Target: Immunity protein Imm6, from *Clostridium*: MIIKLDGICENGKAAVALIMSEITLNSIEQHNTEYKFCRDAIDMCWEWLEGGNVNKYEICSLIANDNKCLADITSNTEDDKLGNKYGTIMISVSYVAWQAYNKENNYHYPQYLEIIDDEYLVELIKDLIEIDKFITEEI
Starting binder, a nanobody (VHH), each chain numbered sequentially from its first residue: QVQLVESGGGLVQPGGRLRLSCAASGFRFRLFIMQWYRQSPGTERELVAAINPFNGKTDYGDSVKGRFTISRDNAKTTVYLEMNSLKPEDTATYYCSALVVAVEYWGRGTQVTVSS

This is the structural model for those sequences.
């Protein structure tokens, strides 16, 4: 499948990333230990996108920091399927952080964001669609 | 569970060649930067080679440029290191690494010894 982001504005691309994270979070049971952190992280990114009082450093803090972050949640999860879901949310939040830097014309990214671009977002979408297609085709 | 299992190491004479493999499982291989690091006793791990997941862009340590080639096979979830013109200073434990954003996974390593 070919997915192109041509003609979508930068805020629209960030919204696409957040929609991927919403679809992914919907597949995680709400009683799961890390559900609330993921929910709060996605909510913070929506607040940023909607012009709220969230800055790029707060978004980056969701990805990596010395306390609780999506990178640690992902790497510490032993169940492969669940870990992959947290990883998807981490990548989506990372794309939003990358867009937040770009919106300020700040290209001095943290090193872990340097691989993030529109192609990476396209590949994340393709990967998620292939997983969903397999589930659908079982019927 | 994430697994990175290196193989293909061994003893080789100077000027020889080896091909290392790293078989990966437990994560979505296509989304990760794949890397080879090496470490000799008493030294820090150093980057040998890296390959990006989509555009195939590669990067090499200065001491191995022109001699080593990294490649990946997404269908087999395997990354390779072709090592040519091996020198005694290439003797090290070689580690496979997988990186996405701030998440990094490591293999146990495979020994390469270049005996003169």
């Amino acid at each position: 499948m070919i997915i192109k982001l041509d003609g979508i504005c930068e805020n629209g691309k960030a919204a696409v990333a957040l929609i991927m994270s919403e679809i992914t979070l919907n597949s995680i049971e709400q009683h799961n230990t890390e559900y609330k952190f993921c929910r709060d992280a996605i909510d913070m990114c929506w607040e940023w996108l909607e012009g709220g009082n969230v800055n790029k450093y707060e978004i980056c803090s969701l990805i990596a920091n010395d306390n609780k972050c999506l990178a640690d949640i992902t790497s510490n999860t032993e169940d492969d399927k669940l870990g992959n879901k947290y990883g998807t949310i981490m990548i989506s939040v990372s794309y939003v952080a990358w867009q937040a830097y770009n919106k300020e014309n700040n290209y001095h990214y943290p090193q872990y964001l340097e691989i993030i671009d529109d192609e990476y977002l396209v590949e994340l979408i393709k990967d998620l669609i292939e997983i969903d297609k397999f589930i659908t085709e079982e019927i | 569970q994430v697994q990175l299992v290196e193989s293909g190491g061994g003893l080789v004479q100077p000027g020889g060649r080896l091909r290392l493999s790293c078989a990966a499982s437990g994560f979505r291989f296509r989304l990760f930067i794949m890397q080879w690091y090496r470490q000799s006793p008493g030294t820090e791990r150093e980057l040998v080679a890296a390959i990006n997941p989509f555009n195939g862009k590669t990067d090499y340590g200065d001491s191995v440029k022109g001699r080593f080639t990294i490649s990946r096979d997404n269908a087999k979830t395997t990354v390779y290191l072709e090592m040519n013109s091996l020198k005694p200073e290439d003797t090290a434990t070689y580690y496979c690494s997988a990186l996405v954003v701030a998440v990094e996974y490591w293999g146990r390593g495979t020994q390469v010894t270049v005996s003169s």

All gains, losses and ties described here, like the structures themselves, were computed and not measured.

### Trial 1: G26N, R30Y, Y105S

G26N, R30Y and Y105S together versus the parent, here the starting design, in predicted binding: a large advantage to the parent. In the parent, CDR1 residue R30 formed a salt bridge with target D127, CDR3 residue Y105 packed against target S75, and G26 only grazed D80 and N84. The variant complex could not be modelled with confidence, so its contacts are unknown. Loss of the positive charge at position 30 may have contributed, but the three mutations were not separated.

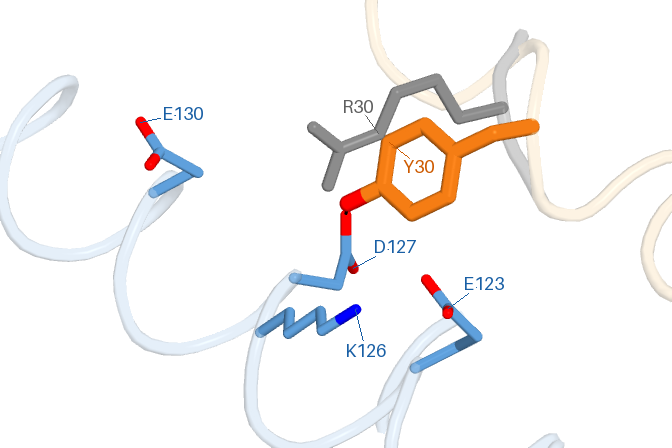
Close-up of R30Y, with the old side chain in gray, the new one in orange and target residues E123, K126, D127 and E130 in blue. The close-ups each come from a single predicted structure, whose polar contacts are dashed; the discussion ignores those that don't recur across predictions.

### Trial 2: R28I

The R28I variant was predicted to show far weaker binding than the parent, still the starting design. R28, in CDR1, had hydrogen-bonded to T88 and to the backbone of N84, packed on N84 and I131, and formed a salt bridge with D127. I28 kept only the packing on N84, while V100 of the binder gained a contact with Y120. The likely reason is that an uncharged side chain could not replace the salt bridge to D127.

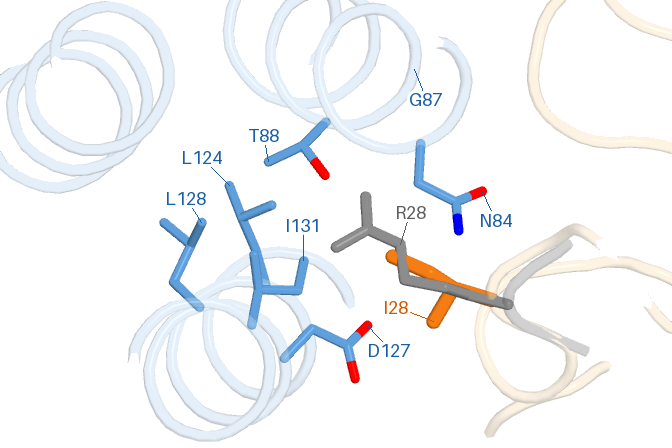
Close-up of R28I near target residues N84, G87, T88, L124, D127, L128 and I131.

### Trial 3: R30I, Y105D

With R30I and Y105D made in the starting design, recognition of the target was predicted to deteriorate greatly. R30 had paired with the acidic D127, and Y105 had packed on S75. No reliable placement of either new side chain emerged. Isoleucine cannot form a salt bridge, which may explain part of the loss; the share due to Y105D cannot be told.

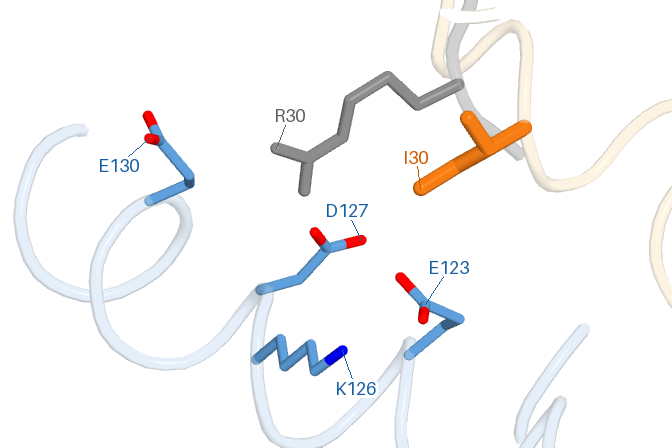
Close-up of R30I near target residues E123, K126, D127 and E130.

### Trial 4: N52R

With N52R present, the binder's hold on the target was predicted to tighten, and the mutation was carried into the new parent. N52, in CDR2, had made only a marginal contact with I115. R52 lay equally lightly against E114 and I115, and the packing of Y105 on S75 was lost. The contacts alone do not account for the gain, though a positive charge close to the acidic E114 was probably favorable.

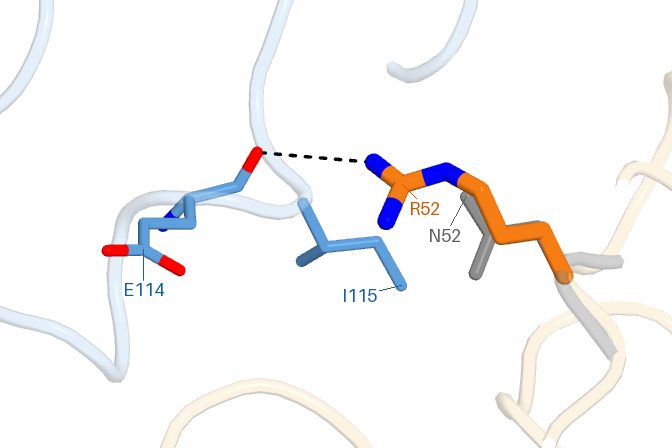
Close-up of N52R near target residues E114 and I115.

### Trial 5: L31R

L31R versus the parent, which now carried R52, in predicted binding: a tie. L31, in CDR1, had used its backbone to hydrogen-bond to Y120 and had packed on D127. R31 kept the backbone bond, packed on I91, hydrogen-bonded to T88 and formed salt bridges with E123 and D127. Since R28 already paired with D127, the added charge was perhaps partly redundant. The parent was unchanged.

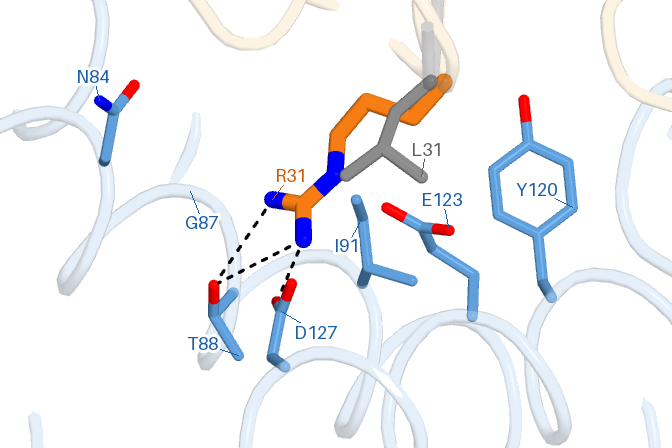
Close-up of L31R near target residues N84, G87, T88, I91, Y120, E123 and D127.

### Trial 6: V103I

The V103I variant was predicted to show far weaker binding than the parent. V103, in CDR3, packed on A71, T74 and M90, and I103 touched the same three residues. The listed contacts therefore do not explain the size of the loss. Isoleucine is slightly larger than valine, so a tight fit at this site is a possible reason. V103 was retained.

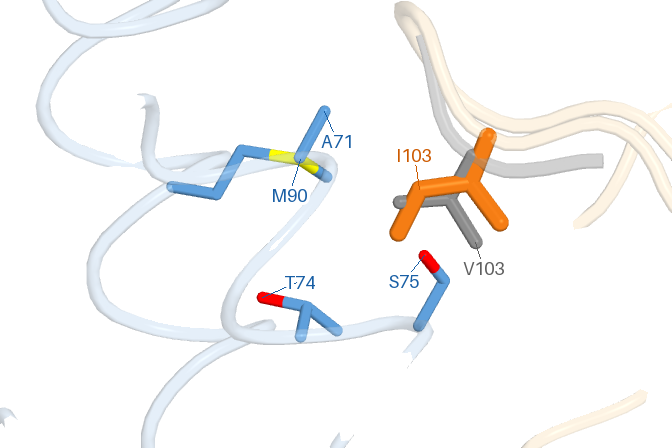
Close-up of V103I near target residues A71, T74, S75 and M90.

### Trial 7: R52L

With R52L made, recognition of the target was predicted to deteriorate greatly. R52 had rested lightly near E114 and I115; L52 kept only the slight contact with I115, and R28 no longer packed on I131. Leucine is uncharged, and the loss of a positive charge beside acidic E114 is the likeliest reason, in keeping with the result of N52R. The parent kept R52.

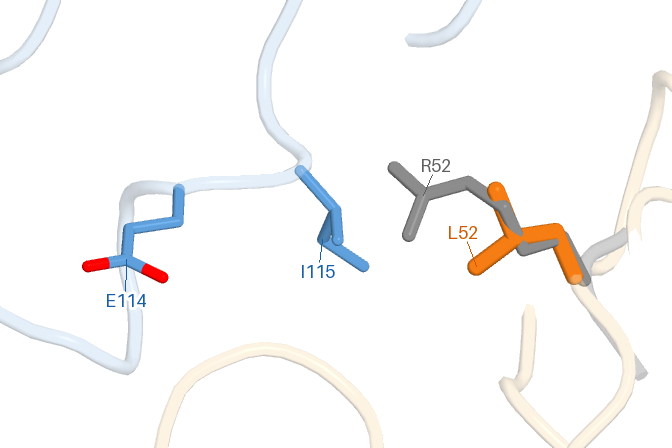
Close-up of R52L near target residues E114 and I115.

### Trial 8: R28W, P53T, Y105S

With R28W, P53T and Y105S present, the binder's hold on the target was predicted to loosen greatly. W28 still hydrogen-bonded to T88 and packed on N84, G87, T88 and I91, but the salt bridge from R28 to D127 was gone. P53, in CDR2, had packed on I115, whereas T53 had no lasting contact; S105 likewise lost the light touch of Y105 on T74 and S75. L31 shifted from D127 towards Y120 and E123. The missing charge at position 28 may have mattered, but the mutations were not tested apart. The parent stood.

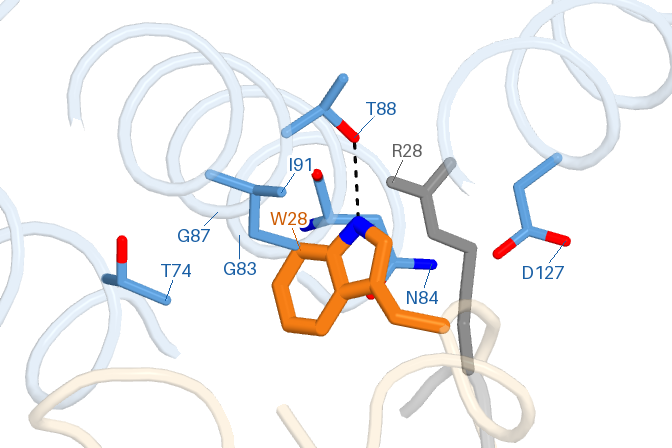
Close-up of R28W near target residues T74, G83, N84, G87, T88, I91 and D127.

### Trial 9: F54Y

F54Y versus the parent in predicted binding: a plain advantage to the parent. F54, in CDR2, packed on Y120 and E123. Y54 kept both contacts, added packing on E119 and hydrogen-bonded to D117. On contacts alone the variant looked richer, so they do not explain its lower ranking. F54 was retained.

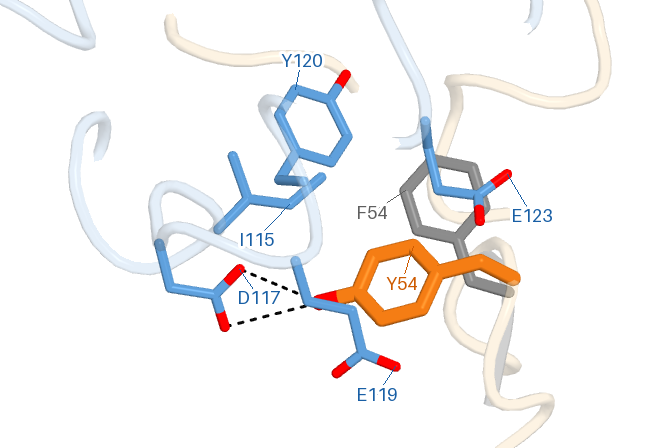
Close-up of F54Y near target residues I115, D117, E119, Y120 and E123.

### Trial 10: R28I, L31R, E104Q

The variant with R28I, L31R and E104Q was predicted to show stronger binding than the parent, and all three mutations joined R52 in the new parent. I28 kept the packing on N84 but gave up the bond to T88 and the salt bridge to D127. R31 made both of these, packed on I91 and kept its backbone hydrogen bond to Y120. Position 104, in CDR3, had no steady target contact before or after. R31 probably took over the charged role of R28, which would fit the poor showing of R28I alone, but the contribution of E104Q remains unknown.

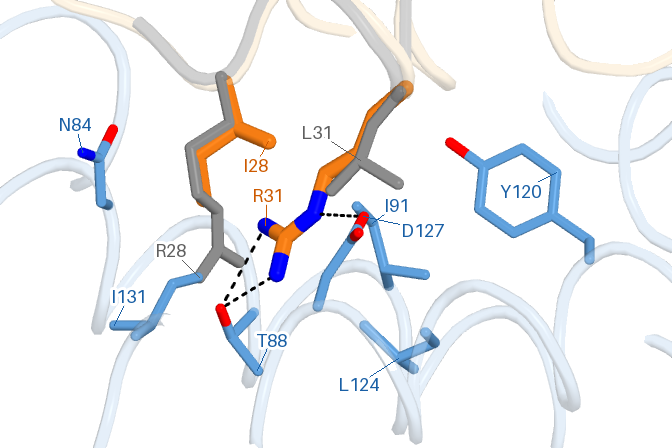
Close-up of L31R and R28I near target residues N84, T88, I91, Y120, L124, D127 and I131.

### Trial 11: V101K

With V101K made, recognition of the target was predicted to deteriorate greatly. V101, in CDR3, packed on M90, S94 and Y112 of the target. The variant had no dependable modelled pose, so the new contacts of K101 cannot be described. A charged lysine was probably ill suited to a site where valine had packed against methionine and tyrosine. The parent was unchanged.

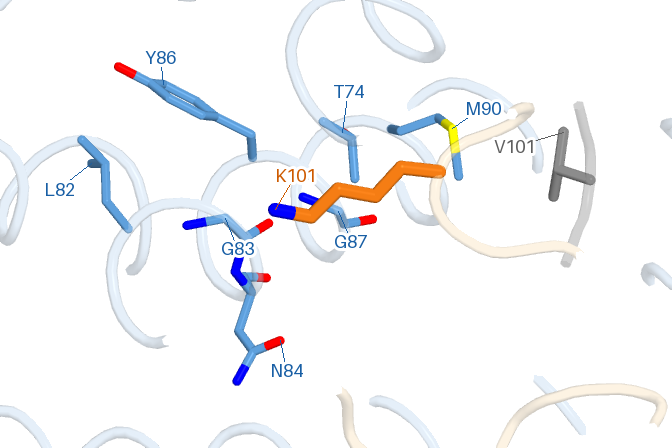
Close-up of V101K, laid onto the earlier design's pose, near target residues T74, L82, G83, N84, Y86, G87 and M90.

### Trial 12: I33P

With I33P present, the binder's hold on the target was predicted to loosen greatly. I33, in CDR1, packed on I115, one hydrophobic side chain against another. No confident placement was obtained for P33. Proline restricts the backbone, and a disturbed CDR1 is a plausible reason for the loss. I33 was retained.

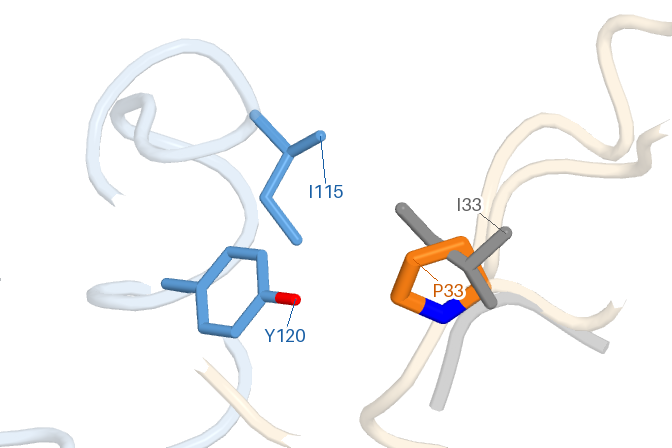
Close-up of I33P near target residues I115 and Y120.

### Trial 13: I28E

I28E versus the parent in predicted binding: a tie. I28 had packed on N84; E28 also packed there and added hydrogen bonds to N84 from both its backbone and its side chain. However, E28 placed a negative charge near D127, and R31 lost its salt bridge with that residue while gaining a bond to the backbone of N84 and packing on L124. Gains and losses may simply have balanced. The parent kept I28.

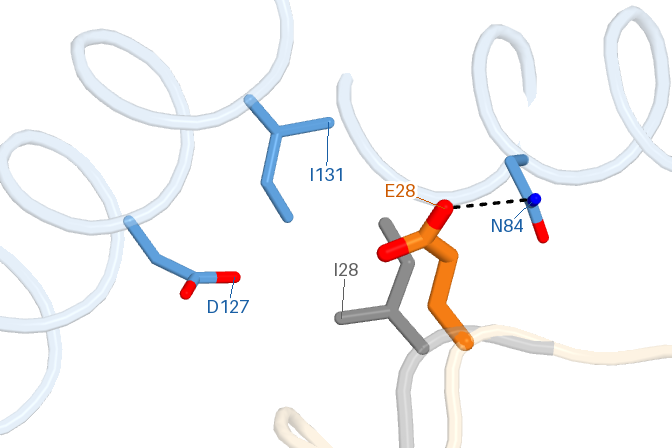
Close-up of I28E near target residues N84, D127 and I131.

### Trial 14: V100F

The V100F variant was predicted to show far weaker binding than the parent. V100, in CDR3, packed on I91, and F100 reached G87 and M90 as well. N55 also gained contacts with E119. Against this, Q1 lost its backbone hydrogen bonds to E78 and D80, and R31 lost its backbone bond to Y120. The larger aromatic ring probably displaced neighboring parts of the interface. V100 was retained.

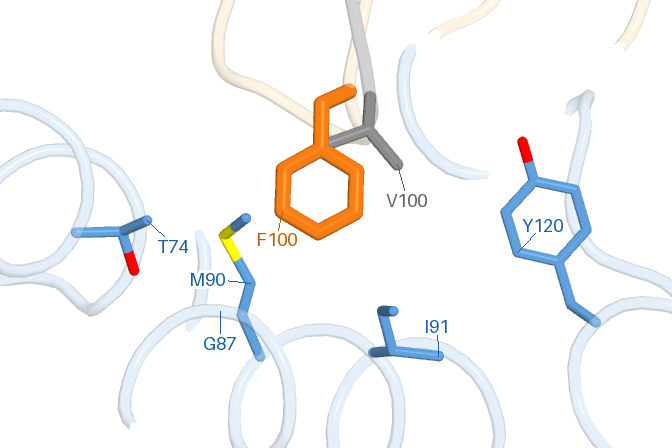
Close-up of V100F near target residues T74, G87, M90, I91 and Y120.

### Trial 15: G26Y, V103Y

With G26Y and V103Y made, recognition of the target was predicted to deteriorate greatly. G26 had only brushed D80 and N84, while V103 packed on A71, T74 and M90. Neither tyrosine could be placed reliably. Tyrosine is much bulkier than valine, which may have been too much for position 103, but G26Y could equally have contributed. The parent was unchanged.

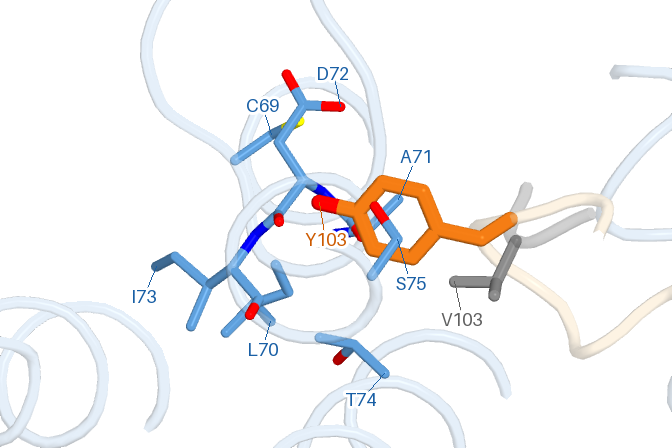
Close-up of V103Y, laid onto the earlier design's pose, near target residues C69, L70, A71, D72, I73, T74 and S75.

### Trial 16: R30K, R31Y, I33F

With R30K, R31Y and I33F present, the binder's hold on the target was predicted to loosen greatly. The parent had salt bridges from R30 and R31 to D127, a hydrogen bond from R31 to T88, and packing of I33 on I115. The variant gave no trustworthy pose. R30K preserved the positive charge, whereas R31Y removed one, a possible reason for the loss, though the three were not separated. The parent stood.

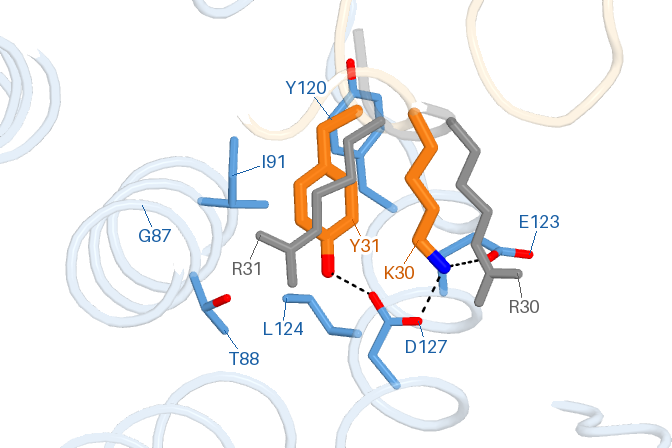
Close-up of R31Y and R30K near target residues G87, T88, I91, Y120, E123, L124 and D127.

### Trial 17: F27R

F27R versus the parent in predicted binding: a plain advantage to the parent. F27, in CDR1, had only grazed N84. R27 formed a salt bridge with D80, packed on D80 and G83, and hydrogen-bonded to the backbone of T74 and T77. Meanwhile Q1 lost its backbone bond to E78, and Y105 its packing on S75. The new polar contacts presumably did not repay this rearrangement. F27 was retained.

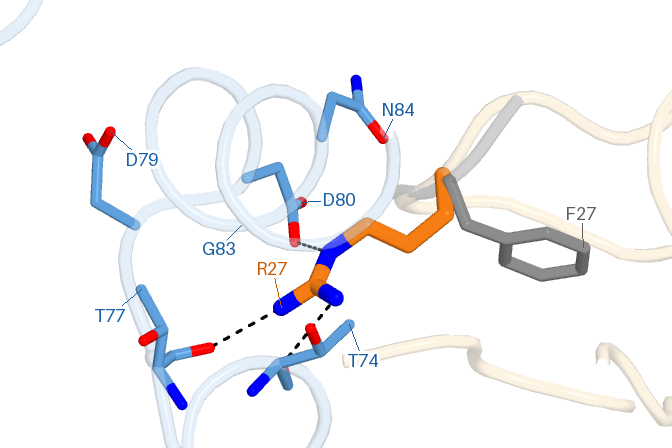
Close-up of F27R near target residues T74, T77, D79, D80, G83 and N84.

### Trial 18: K57R, L99G

The variant with K57R and L99G was predicted to show stronger binding than the parent, and both mutations were adopted. Position 57, in CDR2, had no steady target contact before or after; L99, in CDR3, had none, and G99 only skimmed I115. Elsewhere, I28 and R31 gained packing on F134, and R30 added a salt bridge with E138. The direct contacts of the mutated residues do not explain the gain, and the two were not tested apart.

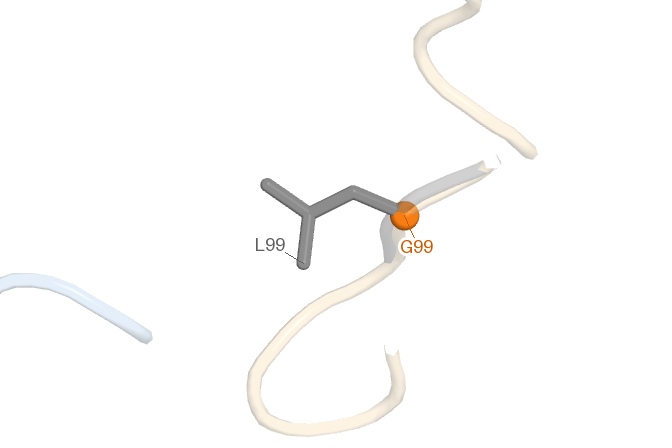
Close-up of L99G, with no target residue near enough to be drawn.

### Final design and lessons

The last variant was the overall best, predicted to bind far better than the starting design. It carried R28I, L31R, N52R, K57R, L99G and E104Q: QVQLVESGGGLVQPGGRLRLSCAASGFIFRRFIMQWYRQSPGTERELVAAIRPFNGRTDYGDSVKGRFTISRDNAKTTVYLEMNSLKPEDTATYYCSAGVVAVQYWGRGTQVTVSS

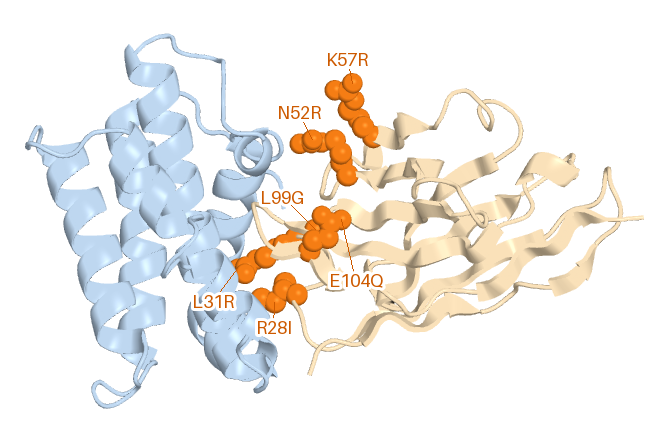
The whole final complex, with the target in pale blue, the binder in pale orange and the side chains that differ from the start as orange spheres.

The predictions favor a binder that sets positive charge against the acidic residues of Imm6. Position 52 gave the clearest evidence: arginine helped, leucine undid the benefit, and in the final model R52 paired with D117. Arginine at 30 and 31 met D127, with R30 also reaching E138. Position 28 tolerated isoleucine or glutamate once R31 was present, but R28I alone was costly.

CDR3 called for small hydrophobic side chains. Valine was best among the residues tried at 100, 101 and 103, where phenylalanine, lysine and isoleucine, respectively, were each costly alone. In CDR1, I33 was favored over proline, and F27 over arginine; in CDR2, F54 was favored over tyrosine. Changes at G26, R30, P53 and Y105 appeared only in losing combinations, so keeping those residues is the cautious choice, not a proven need. An added contact was no guarantee of a better prediction, as F54Y, V100F and F27R showed.